Interviewer: What surface does this minibinder cover?

Designer: It covers a patch of helices and loops on an Actinomycetes DsbA family protein, where an alanine-rich stretch and other nonpolar residues lie alongside a glutamate and a glutamine. All structures and binding effects here are computed, not measured, and may be mistaken.

Interviewer: The target sequence is: MVEFLDFECEACGAAYPAVEQLREEYAGQITYVVRYFPIPSHPNAELAAWTAQAAAEQGKFEAMYQMLFENQAEWGHRKQPQRDMFLGYARQIGLDLEQFREDWDSAATKDRVRRDQADGQALGVQGTPTFFLNGEMIAPQSLDDLRTAVESALARP

The 77-residue starting binder is: QNRERAALPLYFYIQAAKNKIKREEEDGDDEEEIEEMKEALRILEELQEEAKKQGGSLFAEVEVSKSDLALILKFVQ

The two are predicted to dock like this:
């Protein structure tokens, strides 16, 4: 299952608990992949994506992914860049802060986020969250819809 | 015309709208913005009923005006 998401998006924040429950229920049976899709009008979405990717370079993507969504109400939709708060999250999850700062501002990190966004646009993603299951875009109307989609995909040859 | 067909993750849009209304009622004095959020929620719930009538919830497309879609996305994205 692929989710194109924006860490600052309210609907992505609402989806996060459901996705975590689904990942736990089907642990070892599904692959969950995040693709970055920062919405240009969000003041900190791109910075949050860079934050998650910098954590990924140290093998801590999941910890930062959880930190960003669980604290979304604290940093989301603020006009000021939330660098100090995101650096605090990096410290809390035990990252090497010197390496984190280097990766955070790197061209490689920025290019990865831009590639994900461009790929989403090419696939018809117009907003977040957008889910793909086995290459097909899906529009969940309930948590049970997600479960049914996963069960149907697991039953296919 | 000025209407679009879209496959929208309505469950999560509805959850986001409800969460945002709750936060604004606790914090804000801006009754006008809260009423806009409630209008967005009403539109979302109508779209959800439309999607249910199609029988296929994962691939259901709903018809929504450009202005209604813009209002929805203002609050849920």

How do they meet?

Designer: The binder's first helix sets Phe12 against target Ala15, Ala18, Phe131, Pro140 and Leu146, while Lys20 and Arg23 form salt bridges with target Glu10. Two binder loops and the C-terminus add contacts. This is our reference until a candidate outperforms it and passes its swaps on.

Interviewer: What does Ser57→Thr/Phe75→Leu do?

Designer: Loop residue Ser57 grazes target Ala139 and Gln141, and Phe75, in the third helix, grazes target Glu10. Predicted affinity is lower. Thr57 hydrogen-bonds to target Asp145, but losing Lys20's salt bridge and Leu58's contact with target Ile138 may outweigh that.

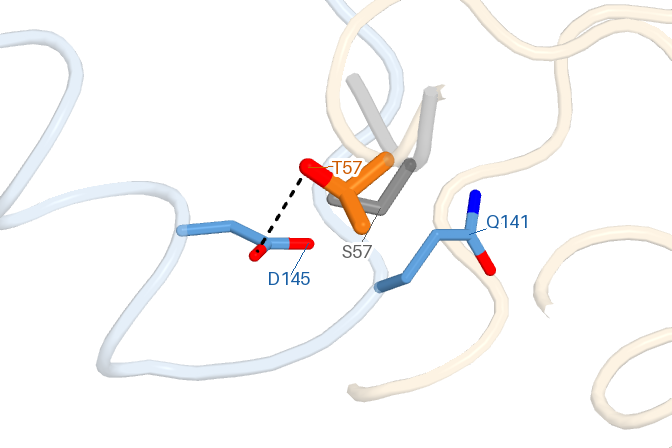
Ser57→Thr, with the old side chain gray, the new one orange, and target Gln141 and Asp145 blue. Only one of the repeated predictions is pictured each time, with dashes for its possible hydrogen bonds; some don't hold up in repeat predictions, and the text doesn't count them.

Interviewer: And Leu8→Val/Ser57→Asp?

Designer: Loop residue Leu8 hydrogen-bonds through its backbone to target Gln141, which Ser57 also brushes. This candidate comes out behind in the prediction. Val8 keeps the bond and Asp57 makes little contact, so the contacts leave the decline unexplained.

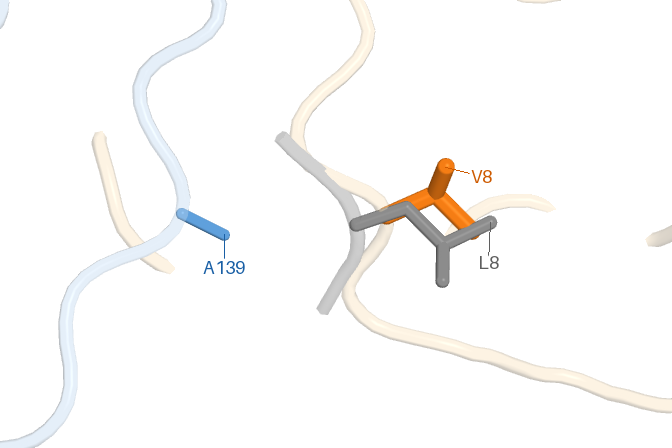
Leu8→Val, shown with target Ala139.

Interviewer: What about Asn19→Arg/Gln48→Arg?

Designer: Asn19, in the first helix, just reaches target Ala14, and Gln48, in the second, skims target Gln141. The modelled interaction gets stronger, and both swaps enter the reference. Arg19 lies against target Gly13 and Ala14 and hydrogen-bonds to the Gly13 backbone, while Arg48 stays peripheral. Arginine's reach probably helps, though the two swaps cannot be separated here.

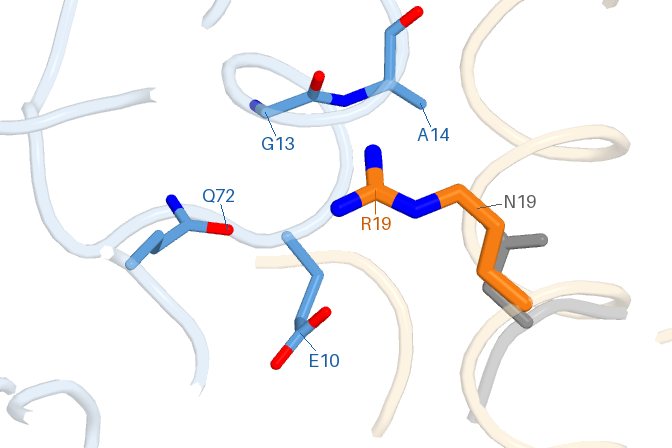
Asn19→Arg with target Glu10, Gly13, Ala14 and Gln72.

Interviewer: How does Leu8→Phe/Phe12→Asn fare?

Designer: Leu8 has its backbone bond, and Phe12 nestles among target Ala15, Ala18, Phe131 and Pro140. Predicted affinity is far lower, and no reliable bound arrangement emerges. A small polar amide probably suits that nonpolar patch poorly, although Phe8 may contribute.

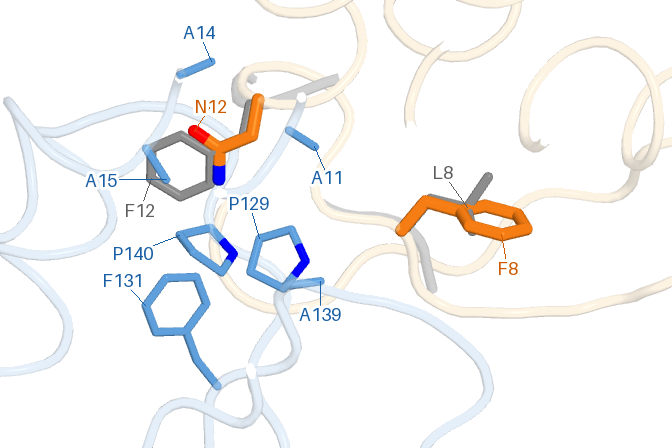
Leu8→Phe/Phe12→Asn with target Ala11, Ala14, Ala15, Pro129, Phe131, Ala139 and Pro140.

Interviewer: And Phe12→Val/Gln77→Leu?

Designer: Phe12 occupies that same patch. Terminal Gln77 touches target Cys9 and Ile39 and hydrogen-bonds with target Glu10, His42 and Thr128. The pair is predicted to weaken binding. Val12 reaches only target Ala15 and Pro129, and Leu77 loses the Glu10 and Thr128 bonds. Either loss could matter.

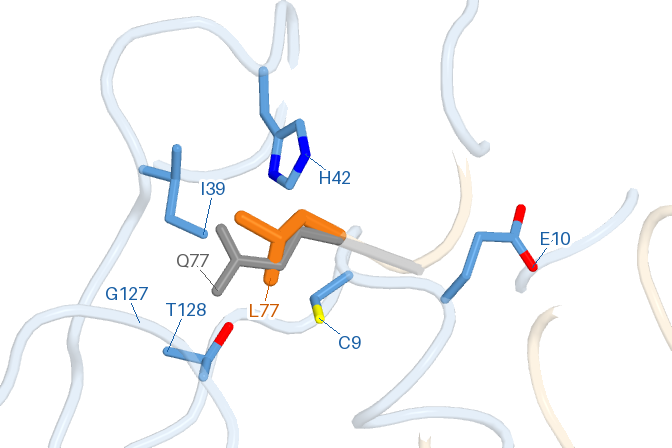
Gln77→Leu with target Cys9, Glu10, Ile39, His42, Gly127 and Thr128.

Interviewer: What happens with Leu10→Tyr/Val76→Asn?

Designer: First-helix Leu10 rests on target Gln141, and third-helix Val76 shares a backbone hydrogen bond with target Ala11. The modelled interaction gets weaker. Tyr10 adds a backbone bond to Gln141, but Asn76 loses the Ala11 bond and Arg19 loses its bond to target Gly13. Asparagine may unsettle the helix end.

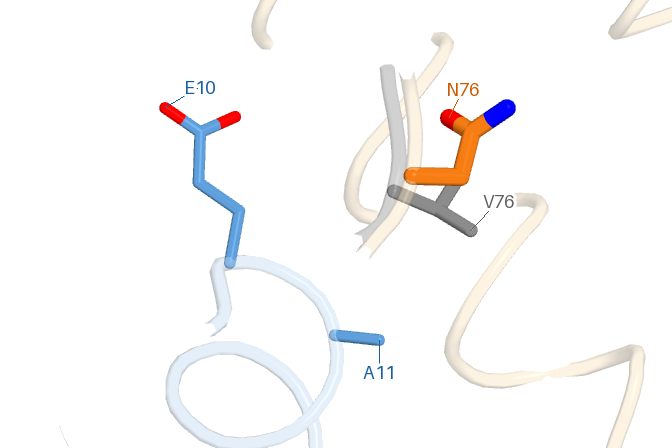
Val76→Asn with target Glu10 and Ala11.

Interviewer: What about Arg19→Leu alone?

Designer: Arg19 covers target Gly13 and Ala14, bonding to the Gly13 backbone. This candidate comes out far behind in the prediction. Leu19 finds no lasting contact, which suggests the position needs a long hydrogen-bond donor.

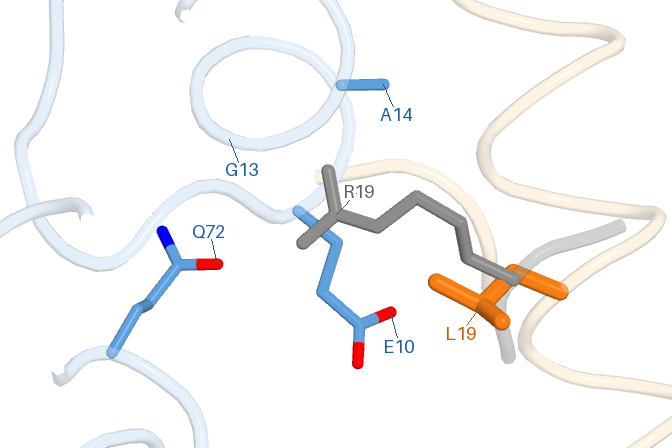
Arg19→Leu with target Glu10, Gly13, Ala14 and Gln72.

Interviewer: And Tyr11→Ile/Phe59→Asn?

Designer: First-helix Tyr11 lies along target Gln141, Ser142 and Leu143, and loop residue Phe59 leans on target Ile138. Together the swaps are predicted to boost binding, so both carry forward. Ile11 contacts target Pro140, Gln141 and Ser142, while Asn59 only brushes the surface. Compact isoleucine may fit this target loop better, but its effect is not isolated.

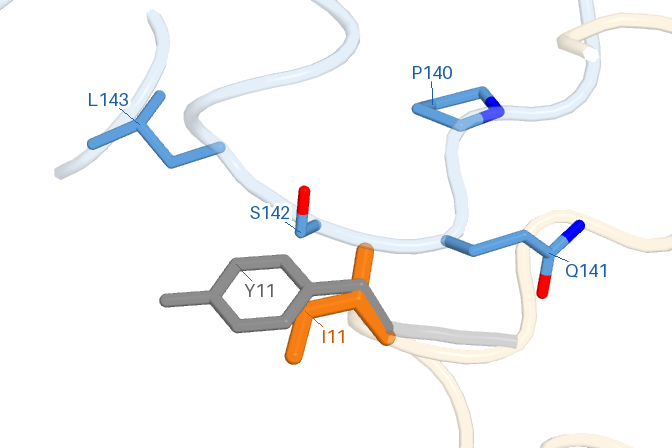
Tyr11→Ile with target Pro140, Gln141, Ser142 and Leu143.

Interviewer: How does Leu10→Phe/Arg19→Met compare?

Designer: Leu10 sits against target Gln141, and Arg19 bonds to target Gly13. Predicted affinity is lower. Phe10 adds a backbone bond to Gln141, but Met19 has no stable contact. Methionine is long yet cannot donate that hydrogen bond, so length alone seems insufficient.

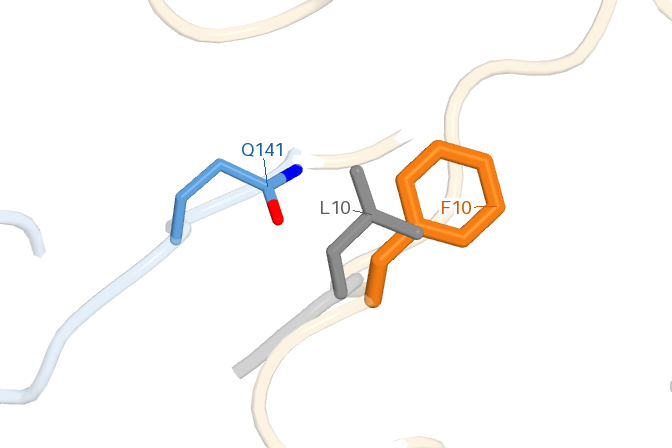
Leu10→Phe with target Gln141.

Interviewer: What does Ala6→Tyr do?

Designer: Ala6, in a strand near the binder's N-terminus, has no consistent target contact. Predicted binding is essentially unchanged, and the reference stays. Tyr6 only grazes target Gln126, probably too lightly to matter.

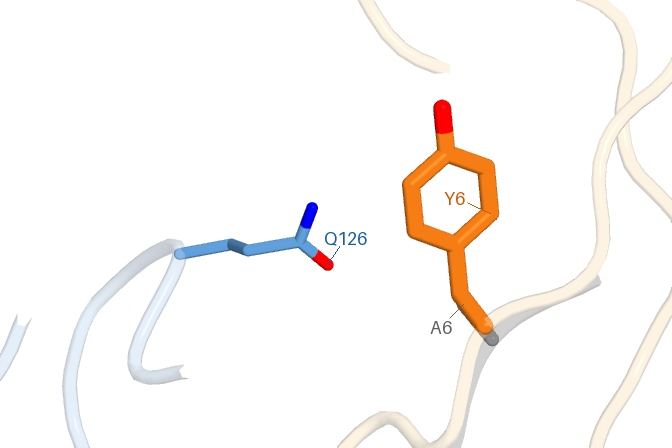
Ala6→Tyr with target Gln126.

Interviewer: And Gln15→Lys/Leu58→Thr?

Designer: First-helix Gln15 skims target Ala14. Loop residue Leu58 touches target Ile138, Asp145 and Ala149 and pairs backbones with target Ala139. The prediction comes out about level, so neither swap is kept. Lys15 remains marginal, and Thr58 loses Ala149 but retains the backbone bond, which may matter more than side-chain size.

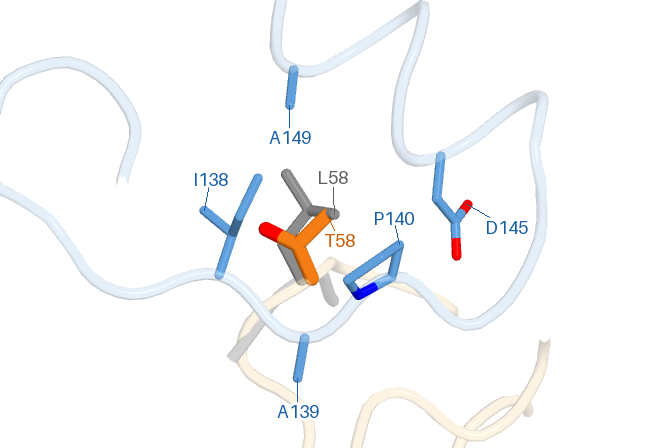
Leu58→Thr with target Ile138, Ala139, Pro140, Asp145 and Ala149.

Interviewer: What about Lys20→Leu?

Designer: In the current reference, first-helix Lys20 hardly reaches target Glu10. The swap is predicted to strengthen binding and joins the reference. Leu20 settles against Glu10, plausibly using the glutamate's nonpolar stem, which may be worth more than a loosely placed charge.

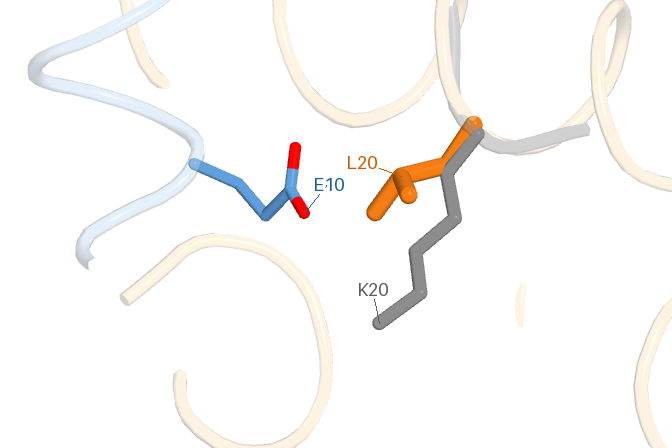
Lys20→Leu with target Glu10.

Interviewer: And Pro9→Ser?

Designer: Pro9, just before the first helix, rests against target Pro129. The modelled interaction gets much weaker. Ser9 hydrogen-bonds to the Pro129 backbone and touches target Pro140, but binder Leu58 loses target Ile138 and Pro140. Proline's rigid ring may hold an arrangement that a new bond cannot replace.

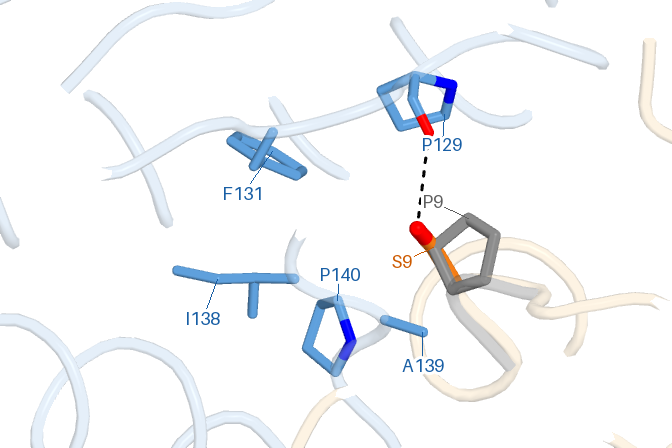
Pro9→Ser with target Pro129, Phe131, Ile138, Ala139 and Pro140.

Interviewer: How does Arg48→Leu fare?

Designer: Arg48 now lies against target Gln141. The swap is predicted to diminish binding. Leu48 keeps that contact, but binder Leu10 loses a backbone bond with target Pro140, and Ile11 and Phe12 lose target Leu143. Arginine may indirectly help seat the first helix.

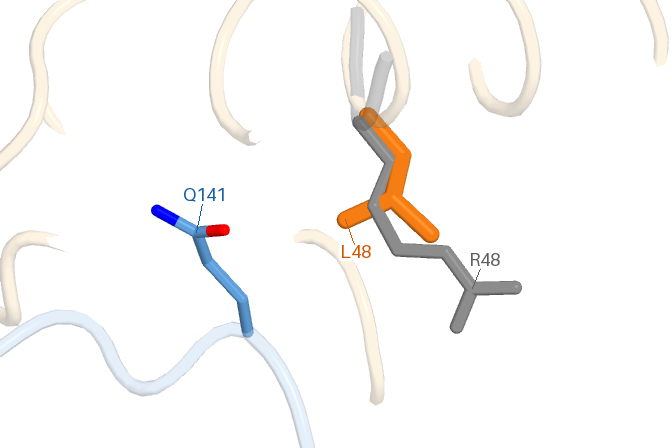
Arg48→Leu with target Gln141.

Interviewer: What happens with Ser57→Met/Gln77→Phe?

Designer: Ser57 brushes target Ala139, while Gln77 touches target Cys9 and Ile39 and bonds through its backbone to target His42. The candidate comes out behind in the prediction. Met57 makes no lasting contact. Phe77 trades Cys9 and His42 for target Gly127 and a backbone bond with target Glu10, perhaps because its ring displaces the terminus.

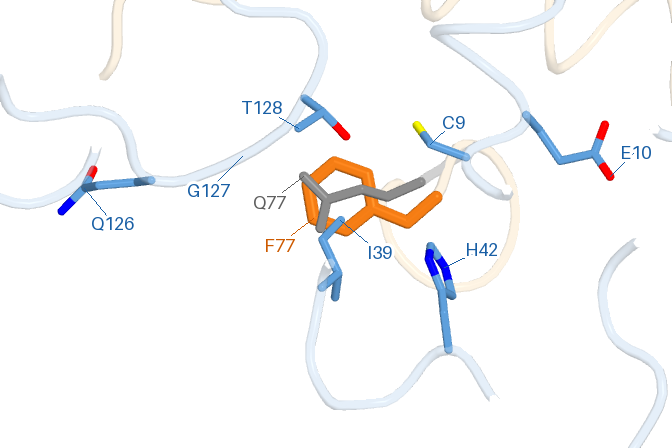
Gln77→Phe with target Cys9, Glu10, Ile39, His42, Gln126, Gly127 and Thr128.

Interviewer: And Arg19→Gly/Val76→Ser?

Designer: Arg19 and Val76 bond to the backbones of target Gly13 and Ala11, respectively. Predicted affinity is lower. Ser76 keeps its bond, but Gly19 loses contact, and binder Leu10 and Ile11 loosen around target Pro140. The missing arginine is again a likely cause.

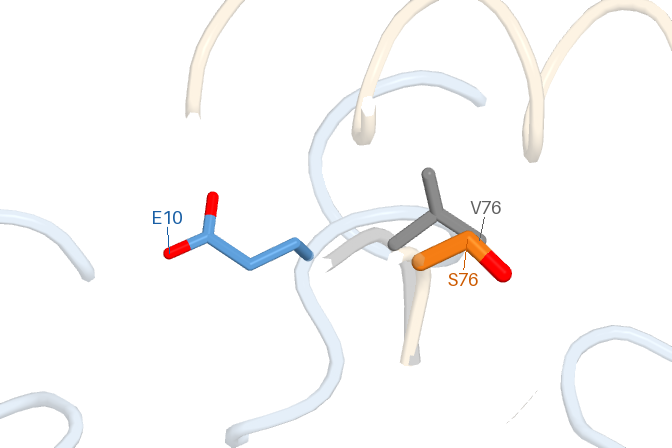
Val76→Ser with target Glu10.

Interviewer: What about Leu8→Tyr/Lys52→Ile?

Designer: Leu8 has its backbone bond to target Gln141, and second-helix Lys52 has no stable target contact. This candidate comes out ahead in the prediction and becomes the reference. Tyr8 keeps the bond, Ile52 stays off the target, and binder Phe12 gains target Leu146. The contacts do not reveal which swap helps.

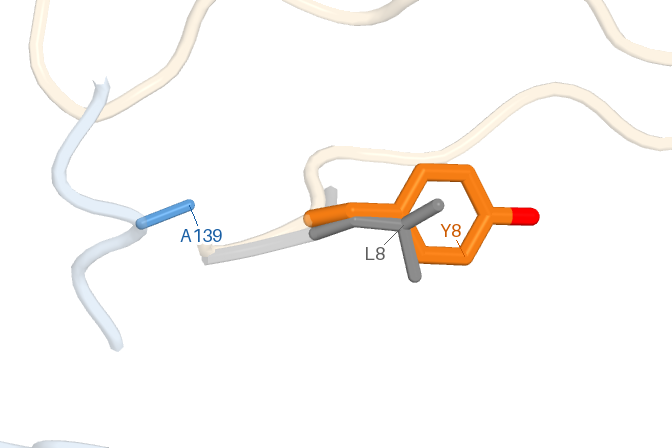
Leu8→Tyr with target Ala139.

Interviewer: Which design is best overall?

Designer: The one carrying Leu8→Tyr/Tyr11→Ile/Asn19→Arg/Lys20→Leu/Gln48→Arg/Lys52→Ile/Phe59→Asn. Its predicted affinity is far higher than the starting binder's, and its interface is modelled with confidence.

Its sequence is: QNRERAAYPLIFYIQAAKRLIKREEEDGDDEEEIEEMKEALRILEELREEAIKQGGSLNAEVEVSKSDLALILKFVQ

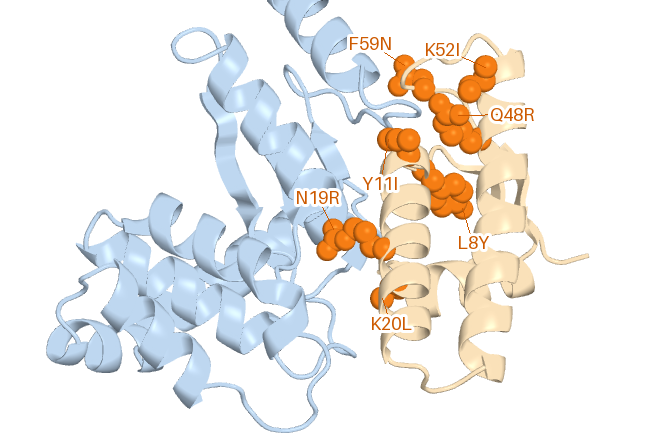
The whole final complex, with the target pale blue, the binder pale orange and changed side chains as orange spheres.

Interviewer: So what does this target want from a binder?

Designer: The predictions favor a nonpolar center: rigid Pro9 on target Pro129, Ile11 along target Pro140 to Leu143, and aromatic Phe12 in the patch around target Phe131. Further along the binder helix, they favor Arg19 reaching the target Gly13 backbone and Leu20 against target Glu10, which also pairs with binder Arg23. Binder Arg48 bonds to the target Gln141 backbone, and backbone bonds from binder positions 8, 10, 58, 76 and 77 complete the interface.

They disfavor serine at binder position 9 and leucine at 19 or 48. Paired swaps also caution, less directly, against shrinking Phe12 or replacing Ser57, Val76 or Gln77. An added hydrogen bond is no assurance of higher predicted affinity when established contacts loosen elsewhere.